Biochemist: The target is the FAD assembly factor SdhE from Steroidobacteraceae: MASFNDTQRVYTLRWRCRRGMKELDVLLTRYLERDYYTAPLPQRQAFEALLEKPDPEILDYILGREIPESRELALVIAQLSIAGD

The starting binder is: SLSREMLELVVEFLKQNPEFREVLVDPRAYRRRRHEMFGFLAAFLASQGVSDPEIDRAEEAIADSPELRREVAAAYDRAAAQ

Backbone model:
Amino acid sequence: MASFNDTQRVYTLRWRCRRGMKELDVLLTRYLERDYYTAPLPQRQAFEALLEKPDPEILDYILGREIPESRELALVIAQLSIAGD
Amino acid sequence: SLSREMLELVVEFLKQNPEFREVLVDPRAYRRRRHEMFGFLAAFLASQGVSDPEIDRAEEAIADSPELRREVAAAYDRAAAQ
């Protein structure tokens, strides 16, 4: 059963996935829809923190130009990159 | 633009969450909190039986138009003054 707070959180995260760049929008939204709710809490938190970063930084992680700062973020980036295949 | 019915729902949302009036009209607050506001608005509209596509259309209209955001805030101000 979804509470109002759970529903609000889902819609807020969907908005945060909409960056205005098609490539990011697809990858981030797909992670939210397919992976986020089955991921362990640390990975969910890492994904939420990733969404707070600027688009160029997110792209740098996905393209391998920047090294994820934690194991949890590395796992999120790996999952995003696999979905992008 | 919003339908009359949708505008009334958004105004009711603001009555229940008055802190978001500032988010609509102040550019710094909007940039910082718009996604939070839209998440709460979407949850409210869903609780009122509004379909997801209609929620999306309404929120995109508000996001795309600073003028519409000001019109919504003005409608809220008129309703709150009653």

Structural biologist: Every structure and outcome we discuss is a model's prediction rather than a measurement.

Biochemist: The first mutant is p.Phe40Tyr, in the binder's third helix. What does Phe40 touch, and how well does the mutant bind?

Structural biologist: The starting design has no reliable placement on the target, so I can't assign contacts to any of its residues. The mutant is predicted to bind less well. It has no dependable pose either, leaving the effect of the added hydroxyl unexplained.

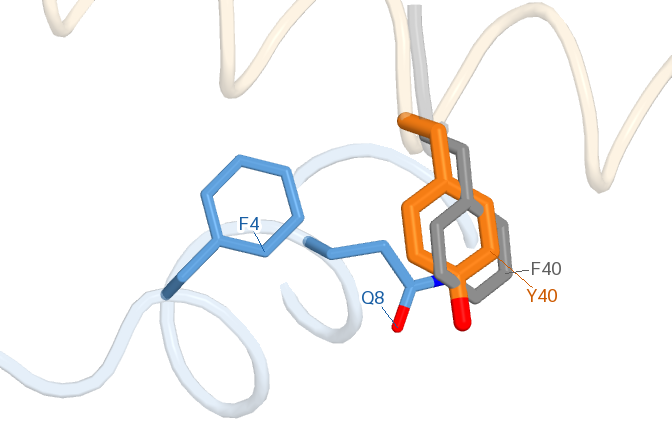
The p.Phe40Tyr change with the target's Phe4 and Gln8, showing the old side chain in gray, the new one in orange and target residues in blue. Each close-up shows one of several predicted models, with close polar atoms joined by dashes; only those that persist from model to model count as bonds in the text.

Biochemist: In the fourth helix, p.Glu59Leu swaps an acid for a hydrophobic side chain. Does predicted binding hold up?

Structural biologist: No, it's reduced. With the placement still uncertain, I can't say why.

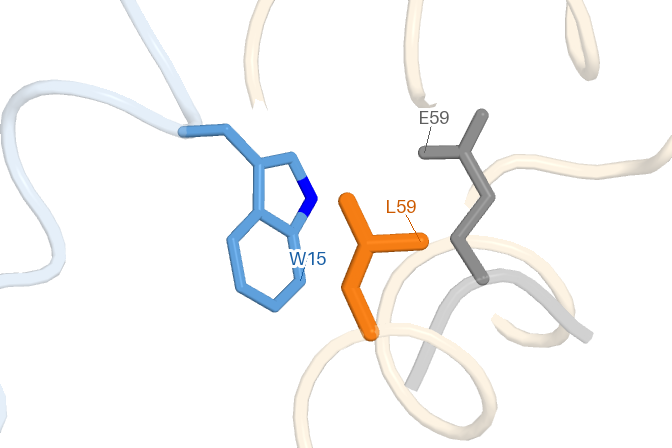
The p.Glu59Leu change with the target's Trp15.

Biochemist: Does p.Ala42Lys + p.Phe44Leu, both in the third helix, gain or lose affinity?

Structural biologist: It loses predicted affinity. One change adds a long, charged side chain and the other removes a ring, but no trustworthy interface emerges to tell us which matters.

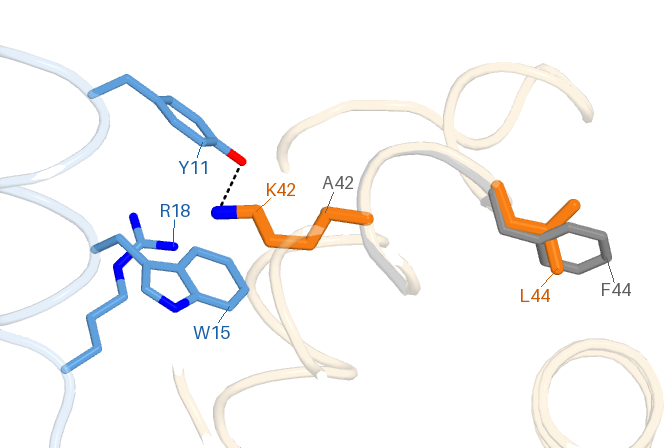
The p.Ala42Lys + p.Phe44Leu changes with the target's Tyr11, Trp15 and Arg18, the old binder laid onto the new pose.

Biochemist: After p.Glu60Asn, which shortens and neutralizes a fourth-helix side chain, how well does it bind?

Structural biologist: About as well as before, by prediction. Neither version docks convincingly, so this says little about the charge. The starting design remains the incumbent.

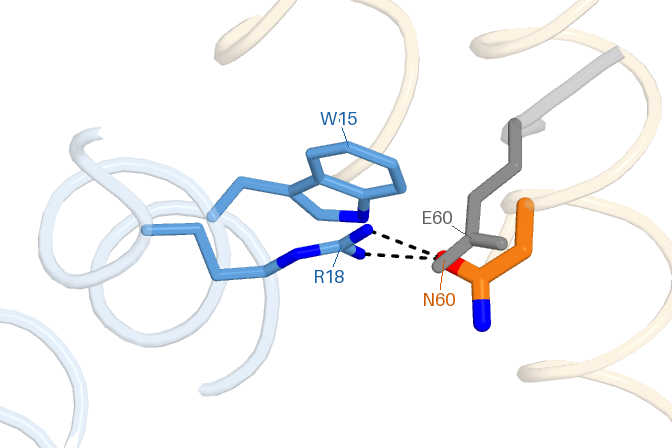
The p.Glu60Asn change with the target's Trp15 and Arg18.

Biochemist: Is binding preserved with an aromatic replacement for Glu59, p.Glu59Tyr?

Structural biologist: No, it's predicted to fall. Like leucine, tyrosine removes the negative charge and leaves the pose unresolved.

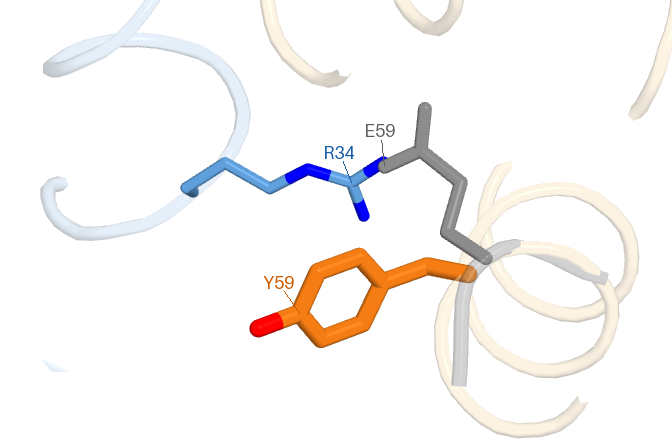
The p.Glu59Tyr change with the target's Arg34, the old binder laid onto the new pose.

Biochemist: Take p.Glu36Gln + p.Phe40Tyr, an amide for an acid plus a ring hydroxyl, both in the third helix. Gain or loss?

Structural biologist: A predicted loss, with no reliable contacts to explain it. Tyr40 alone also does worse, so Gln36 needn't be responsible.

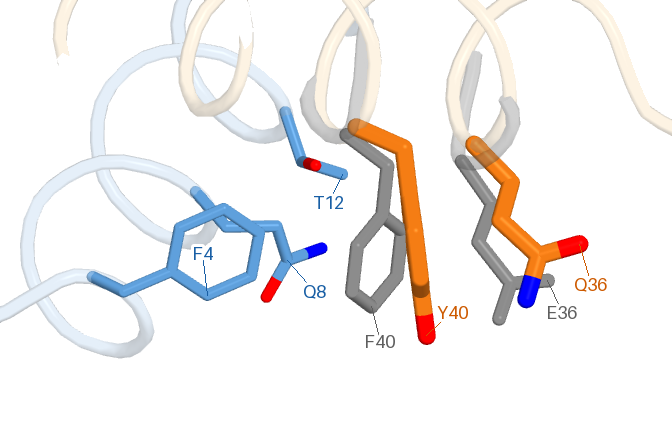
The p.Glu36Gln + p.Phe40Tyr changes with the target's Phe4, Gln8 and Thr12.

Biochemist: How well does it bind after p.Phe38Ser, which makes a large third-helix side chain small and polar?

Structural biologist: Less well, the prediction says. Serine offers far less packing surface, though without a settled pose that is only a possible reason.

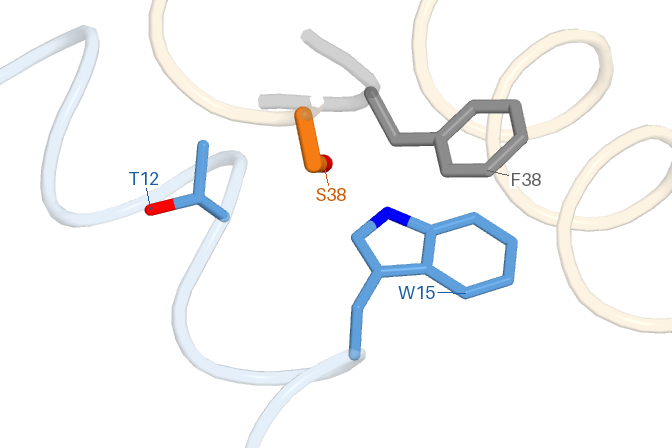
The p.Phe38Ser change with the target's Thr12 and Trp15.

Biochemist: In the fourth helix, p.Asp52Phe replaces a small acid with an aromatic ring. Is binding preserved?

Structural biologist: Preserved and greatly improved, in the model. The binder now takes a definite position, with Phe52 against the target's Tyr11, while its third and fourth helices meet the target helix carrying Tyr11 and Trp15. I infer that phenylalanine gives the tyrosine ring a nonpolar partner that aspartate cannot provide. This mutant becomes the incumbent.

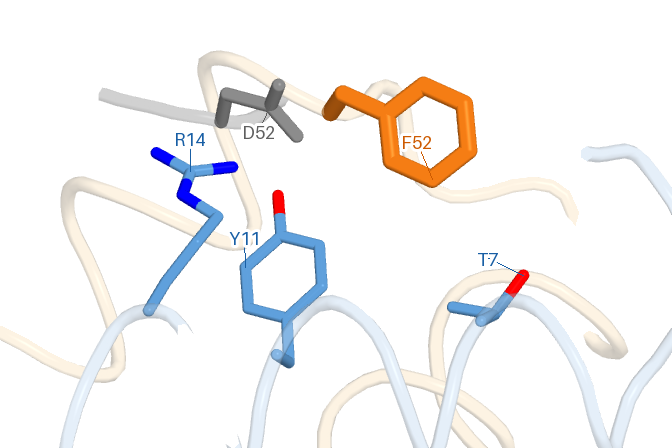
The p.Asp52Phe change with the target's Thr7, Tyr11 and Arg14.

Biochemist: On that incumbent, consider p.His35Gln + p.Phe52Met. His35 rests against the target's Trp15 and Arg16, and Phe52 against Tyr11. Does affinity rise or fall?

Structural biologist: Predicted affinity falls sharply, and the pose becomes uncertain. Flexible methionine may be a poor substitute for a flat ring beside Tyr11, but the change at 35 could contribute too.

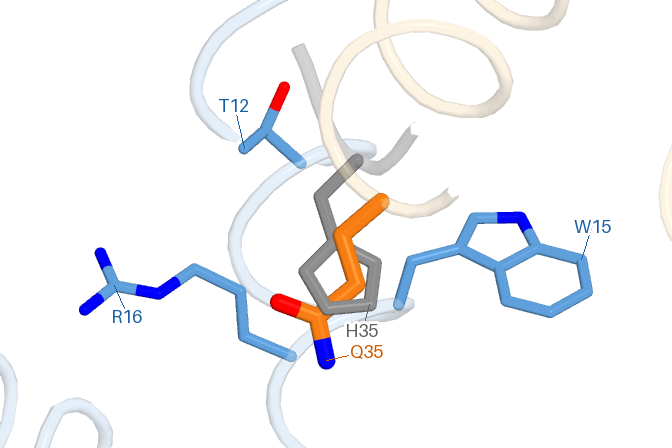
The p.His35Gln change with the target's Thr12, Trp15 and Arg16.

Biochemist: Now p.Phe38Tyr + p.Glu59Leu. Both original residues lie against the target's Trp15, and Glu59 also hydrogen-bonds to it. How well does this bind?

Structural biologist: Far less well, by prediction, with no dependable placement. Leucine can't make that hydrogen bond, and tyrosine brings a hydroxyl that may not fit. This pair can't separate the two effects.

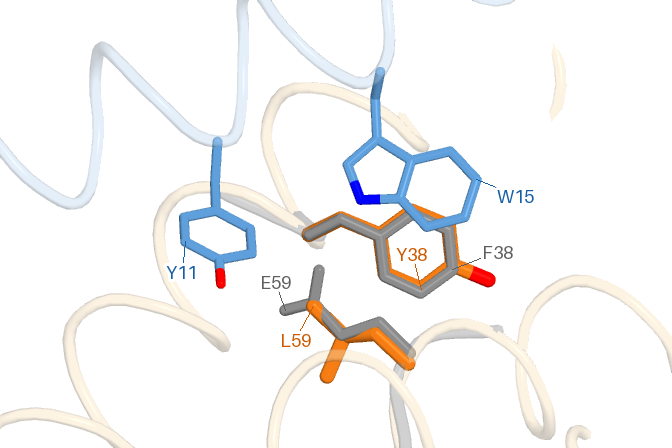
The p.Phe38Tyr + p.Glu59Leu changes with the target's Tyr11 and Trp15, laid onto the earlier design's pose.

Biochemist: Then take p.Glu59Leu alone, with Phe52 present and Phe38 still beside the target's Trp15. Is binding preserved?

Structural biologist: No, predicted binding is greatly reduced and the pose dissolves. This change suffices by itself, so the previous mutant tells us little about Tyr38. Glutamate probably accepts a hydrogen bond from the indole NH while its carbon chain lies against the ring. Leucine could offer only the packing.

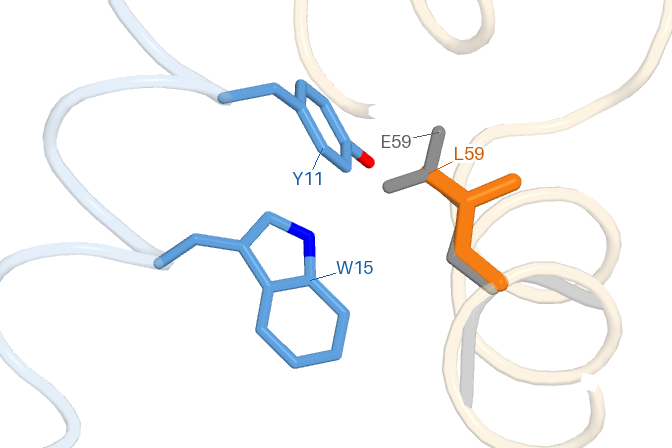
The p.Glu59Leu change with the target's Tyr11 and Trp15, laid onto the earlier design's pose.

Biochemist: The binder's Ala42 sits against the target's Tyr11. Does p.Ala42Leu gain or lose affinity?

Structural biologist: It suffers a large predicted loss and no longer docks convincingly. A methyl group already reaches the tyrosine, so a longer side chain likely holds the helices apart.

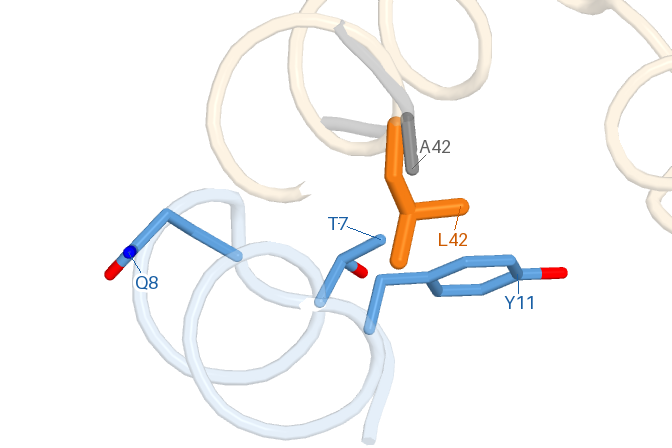
The p.Ala42Leu change with the target's Thr7, Gln8 and Tyr11, laid onto the earlier design's pose.

Biochemist: How about p.Phe52Gln + p.Glu59Ile, at the residues contacting the target's Tyr11 and Trp15, respectively?

Structural biologist: It's expected to bind far less well, and its placement is unreliable. It gives up both the ring beside Tyr11 and the hydrogen bond to Trp15. Either could account for the result.

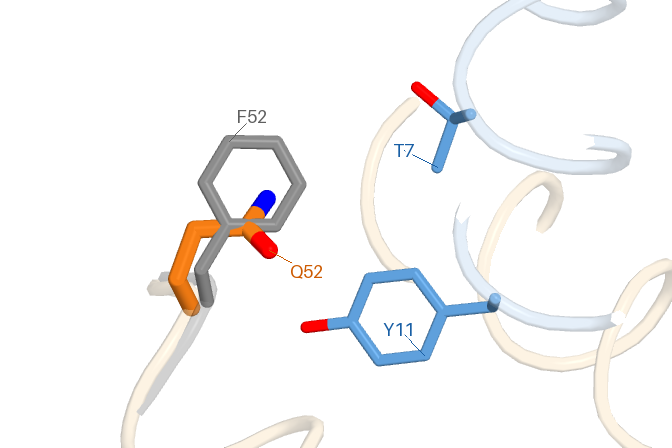
The p.Phe52Gln change with the target's Thr7 and Tyr11, laid onto the earlier design's pose.

Biochemist: The binder's Arg34 just grazes the target's Trp15 and Arg18, while Ala63 nestles against Trp15. Is binding preserved in p.Arg34Ile + p.Ala63Leu?

Structural biologist: No, it drops steeply in the model, leaving no clear pose. Leucine may crowd the tryptophan, or isoleucine may lack arginine's reach and polarity. Neither change appears alone.

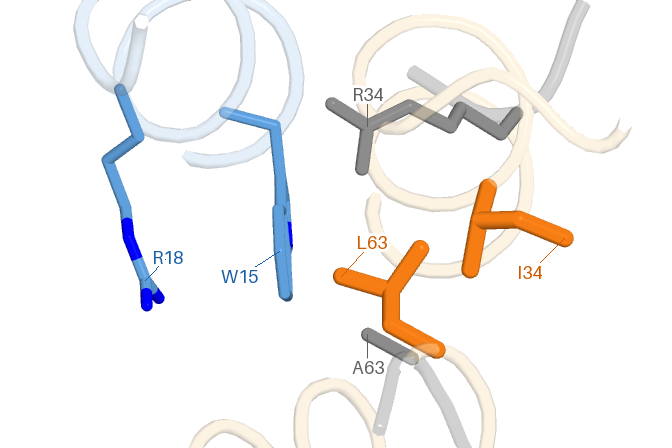
The p.Arg34Ile + p.Ala63Leu changes with the target's Trp15 and Arg18, laid onto the earlier design's pose.

Biochemist: Ile55, in the binder's fourth helix, also touches the target's Tyr11. Does p.Ile55Trp gain or lose?

Structural biologist: It loses a great deal of predicted affinity, along with the defined pose. The binder's Ala42 and Phe52 already flank that tyrosine, and there is probably no room for an indole.

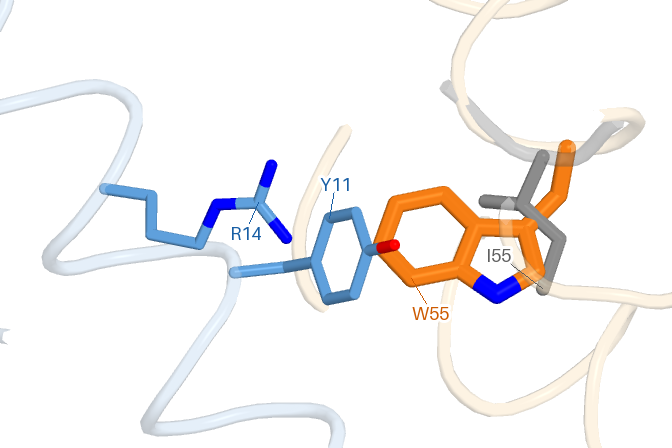
The p.Ile55Trp change with the target's Tyr11 and Arg14, laid onto the earlier design's pose.

Biochemist: Phe40 leans on the target's Phe4 and Gln8, and Glu59 hydrogen-bonds to Trp15. How well does p.Phe40Tyr + p.Glu59Met bind?

Structural biologist: Much less well, according to the prediction, with no firm placement. Methionine has roughly glutamate's length but lacks its carboxylate. That could explain the loss, though Tyr40's share is unknown.

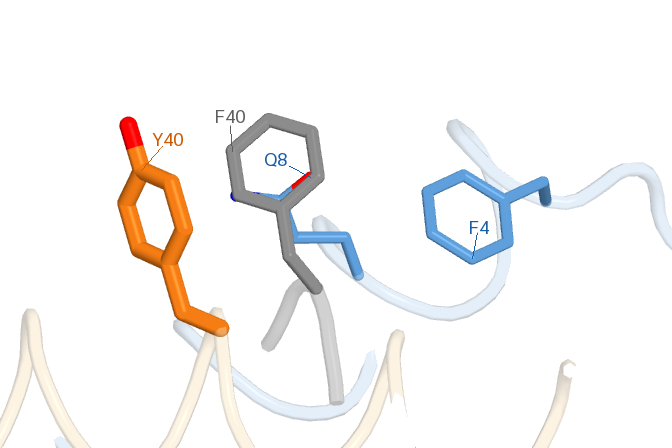
The p.Phe40Tyr change with the target's Phe4 and Gln8.

Biochemist: Glu54, in the fourth helix, makes no consistent contact with the target, whereas Glu59 engages Trp15. Is binding preserved in p.Glu54Ala + p.Glu59Leu?

Structural biologist: No, it's predicted to be far weaker, and the pose is again uncertain. Leu59 does that alone, so we learn only that Ala54 doesn't rescue it.

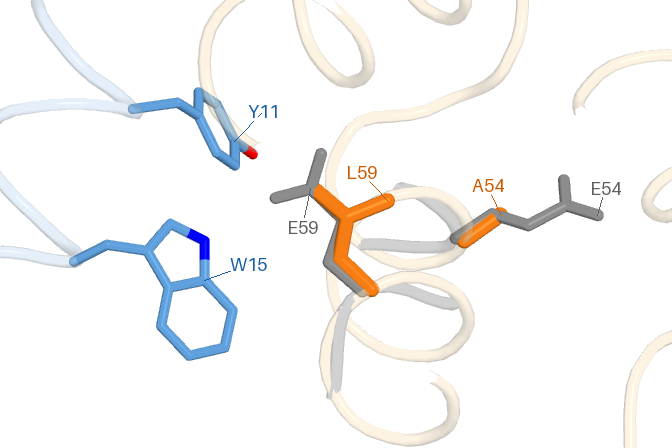
The p.Glu54Ala + p.Glu59Leu changes with the target's Tyr11 and Trp15, laid onto the earlier design's pose.

Biochemist: Does p.His35Pro + p.Phe40Tyr gain or lose affinity? His35 contacts the target's Trp15 and Arg16, and Phe40 its Phe4 and Gln8.

Structural biologist: It makes a large predicted gain and becomes the incumbent, retaining Phe52. Tyr40 keeps phenylalanine's partners. Pro35 still lies against Trp15 and Arg16, and adds a backbone hydrogen bond to the target's Thr12, presumably through its carbonyl, since proline has no backbone NH. The binder's Arg34 now packs against Trp15 and hydrogen-bonds to the backbone of the target's Arg18.

Compact, rigid proline may let this stretch settle closer to the target. The new contacts cluster around it, but neither change appears alone on the Phe52 background, so the credit belongs to the pair.

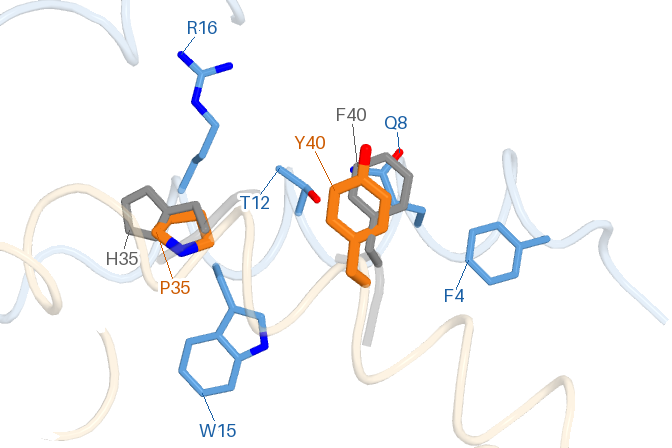
The p.His35Pro + p.Phe40Tyr changes with the target's Phe4, Gln8, Thr12, Trp15 and Arg16.

Biochemist: Gly39, in the binder's third helix, lightly brushes the target's Thr7, Gln8, Tyr11 and Thr12. After p.Gly39Asp, how well does it bind?

Structural biologist: Far less well than the incumbent, in the model, and the pose is no longer reliable. Glycine likely lets the helices approach closely, whereas aspartate would wedge bulk and charge between them.

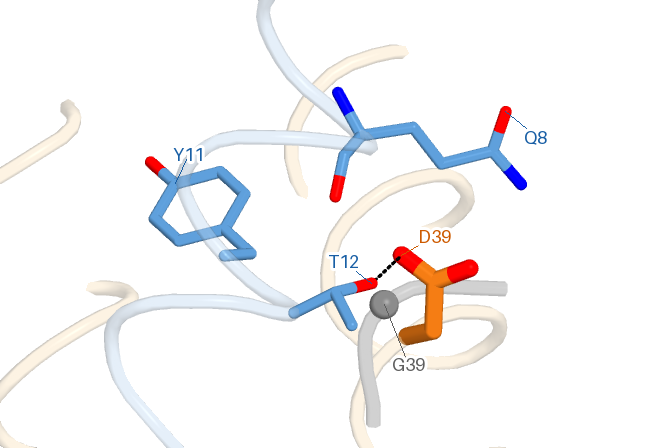
The p.Gly39Asp change with the target's Gln8, Tyr11 and Thr12.

Biochemist: Which design is best overall?

Structural biologist: The one carrying p.His35Pro + p.Phe40Tyr + p.Asp52Phe. It has a confidently modelled interface and is predicted to bind far better than the start. Its sequence is: SLSREMLELVVEFLKQNPEFREVLVDPRAYRRRRPEMFGYLAAFLASQGVSFPEIDRAEEAIADSPELRREVAAAYDRAAAQ

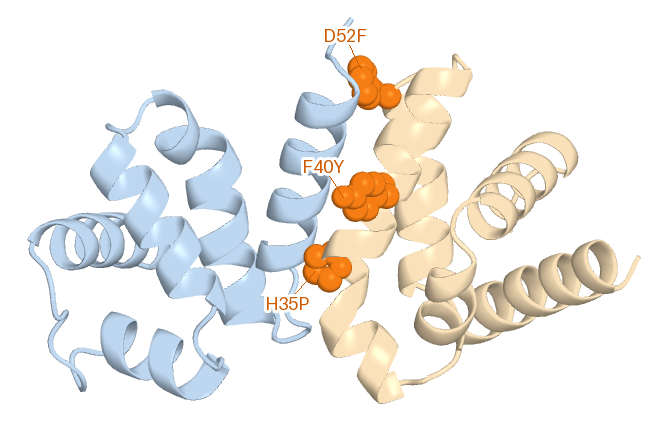
The whole final complex, with the target in pale blue, the binder in pale orange and side chains differing from the start as orange spheres.

Biochemist: So what does this target want from a binder?

Structural biologist: The predictions favor a close fit around its Tyr11 and Trp15. Tyr11 takes an aromatic ring at binder position 52, a small residue at 42 and a medium aliphatic one at 55. The binder's Asp56 also hydrogen-bonds to that tyrosine and forms a salt bridge with the target's Arg14.

Trp15 is enclosed by the binder's Arg34, Pro35, Phe38, Glu59 and Ala63, and every replacement tried for the hydrogen-bonding Glu59 fares worse. Nearby, the binder's Glu60 pairs with the target's Arg18. At the other end, the binder's Tyr40 and Ala43 cover the target's Phe4 and Gln8. The salt bridges are modelled contacts whose value isn't tested in this pose, and Tyr40 is favored only together with Pro35.

The predictions argue against adding bulk at 42 or 55, putting an acid in place of Gly39, or trading the carboxylate at 59 for a hydrophobic side chain.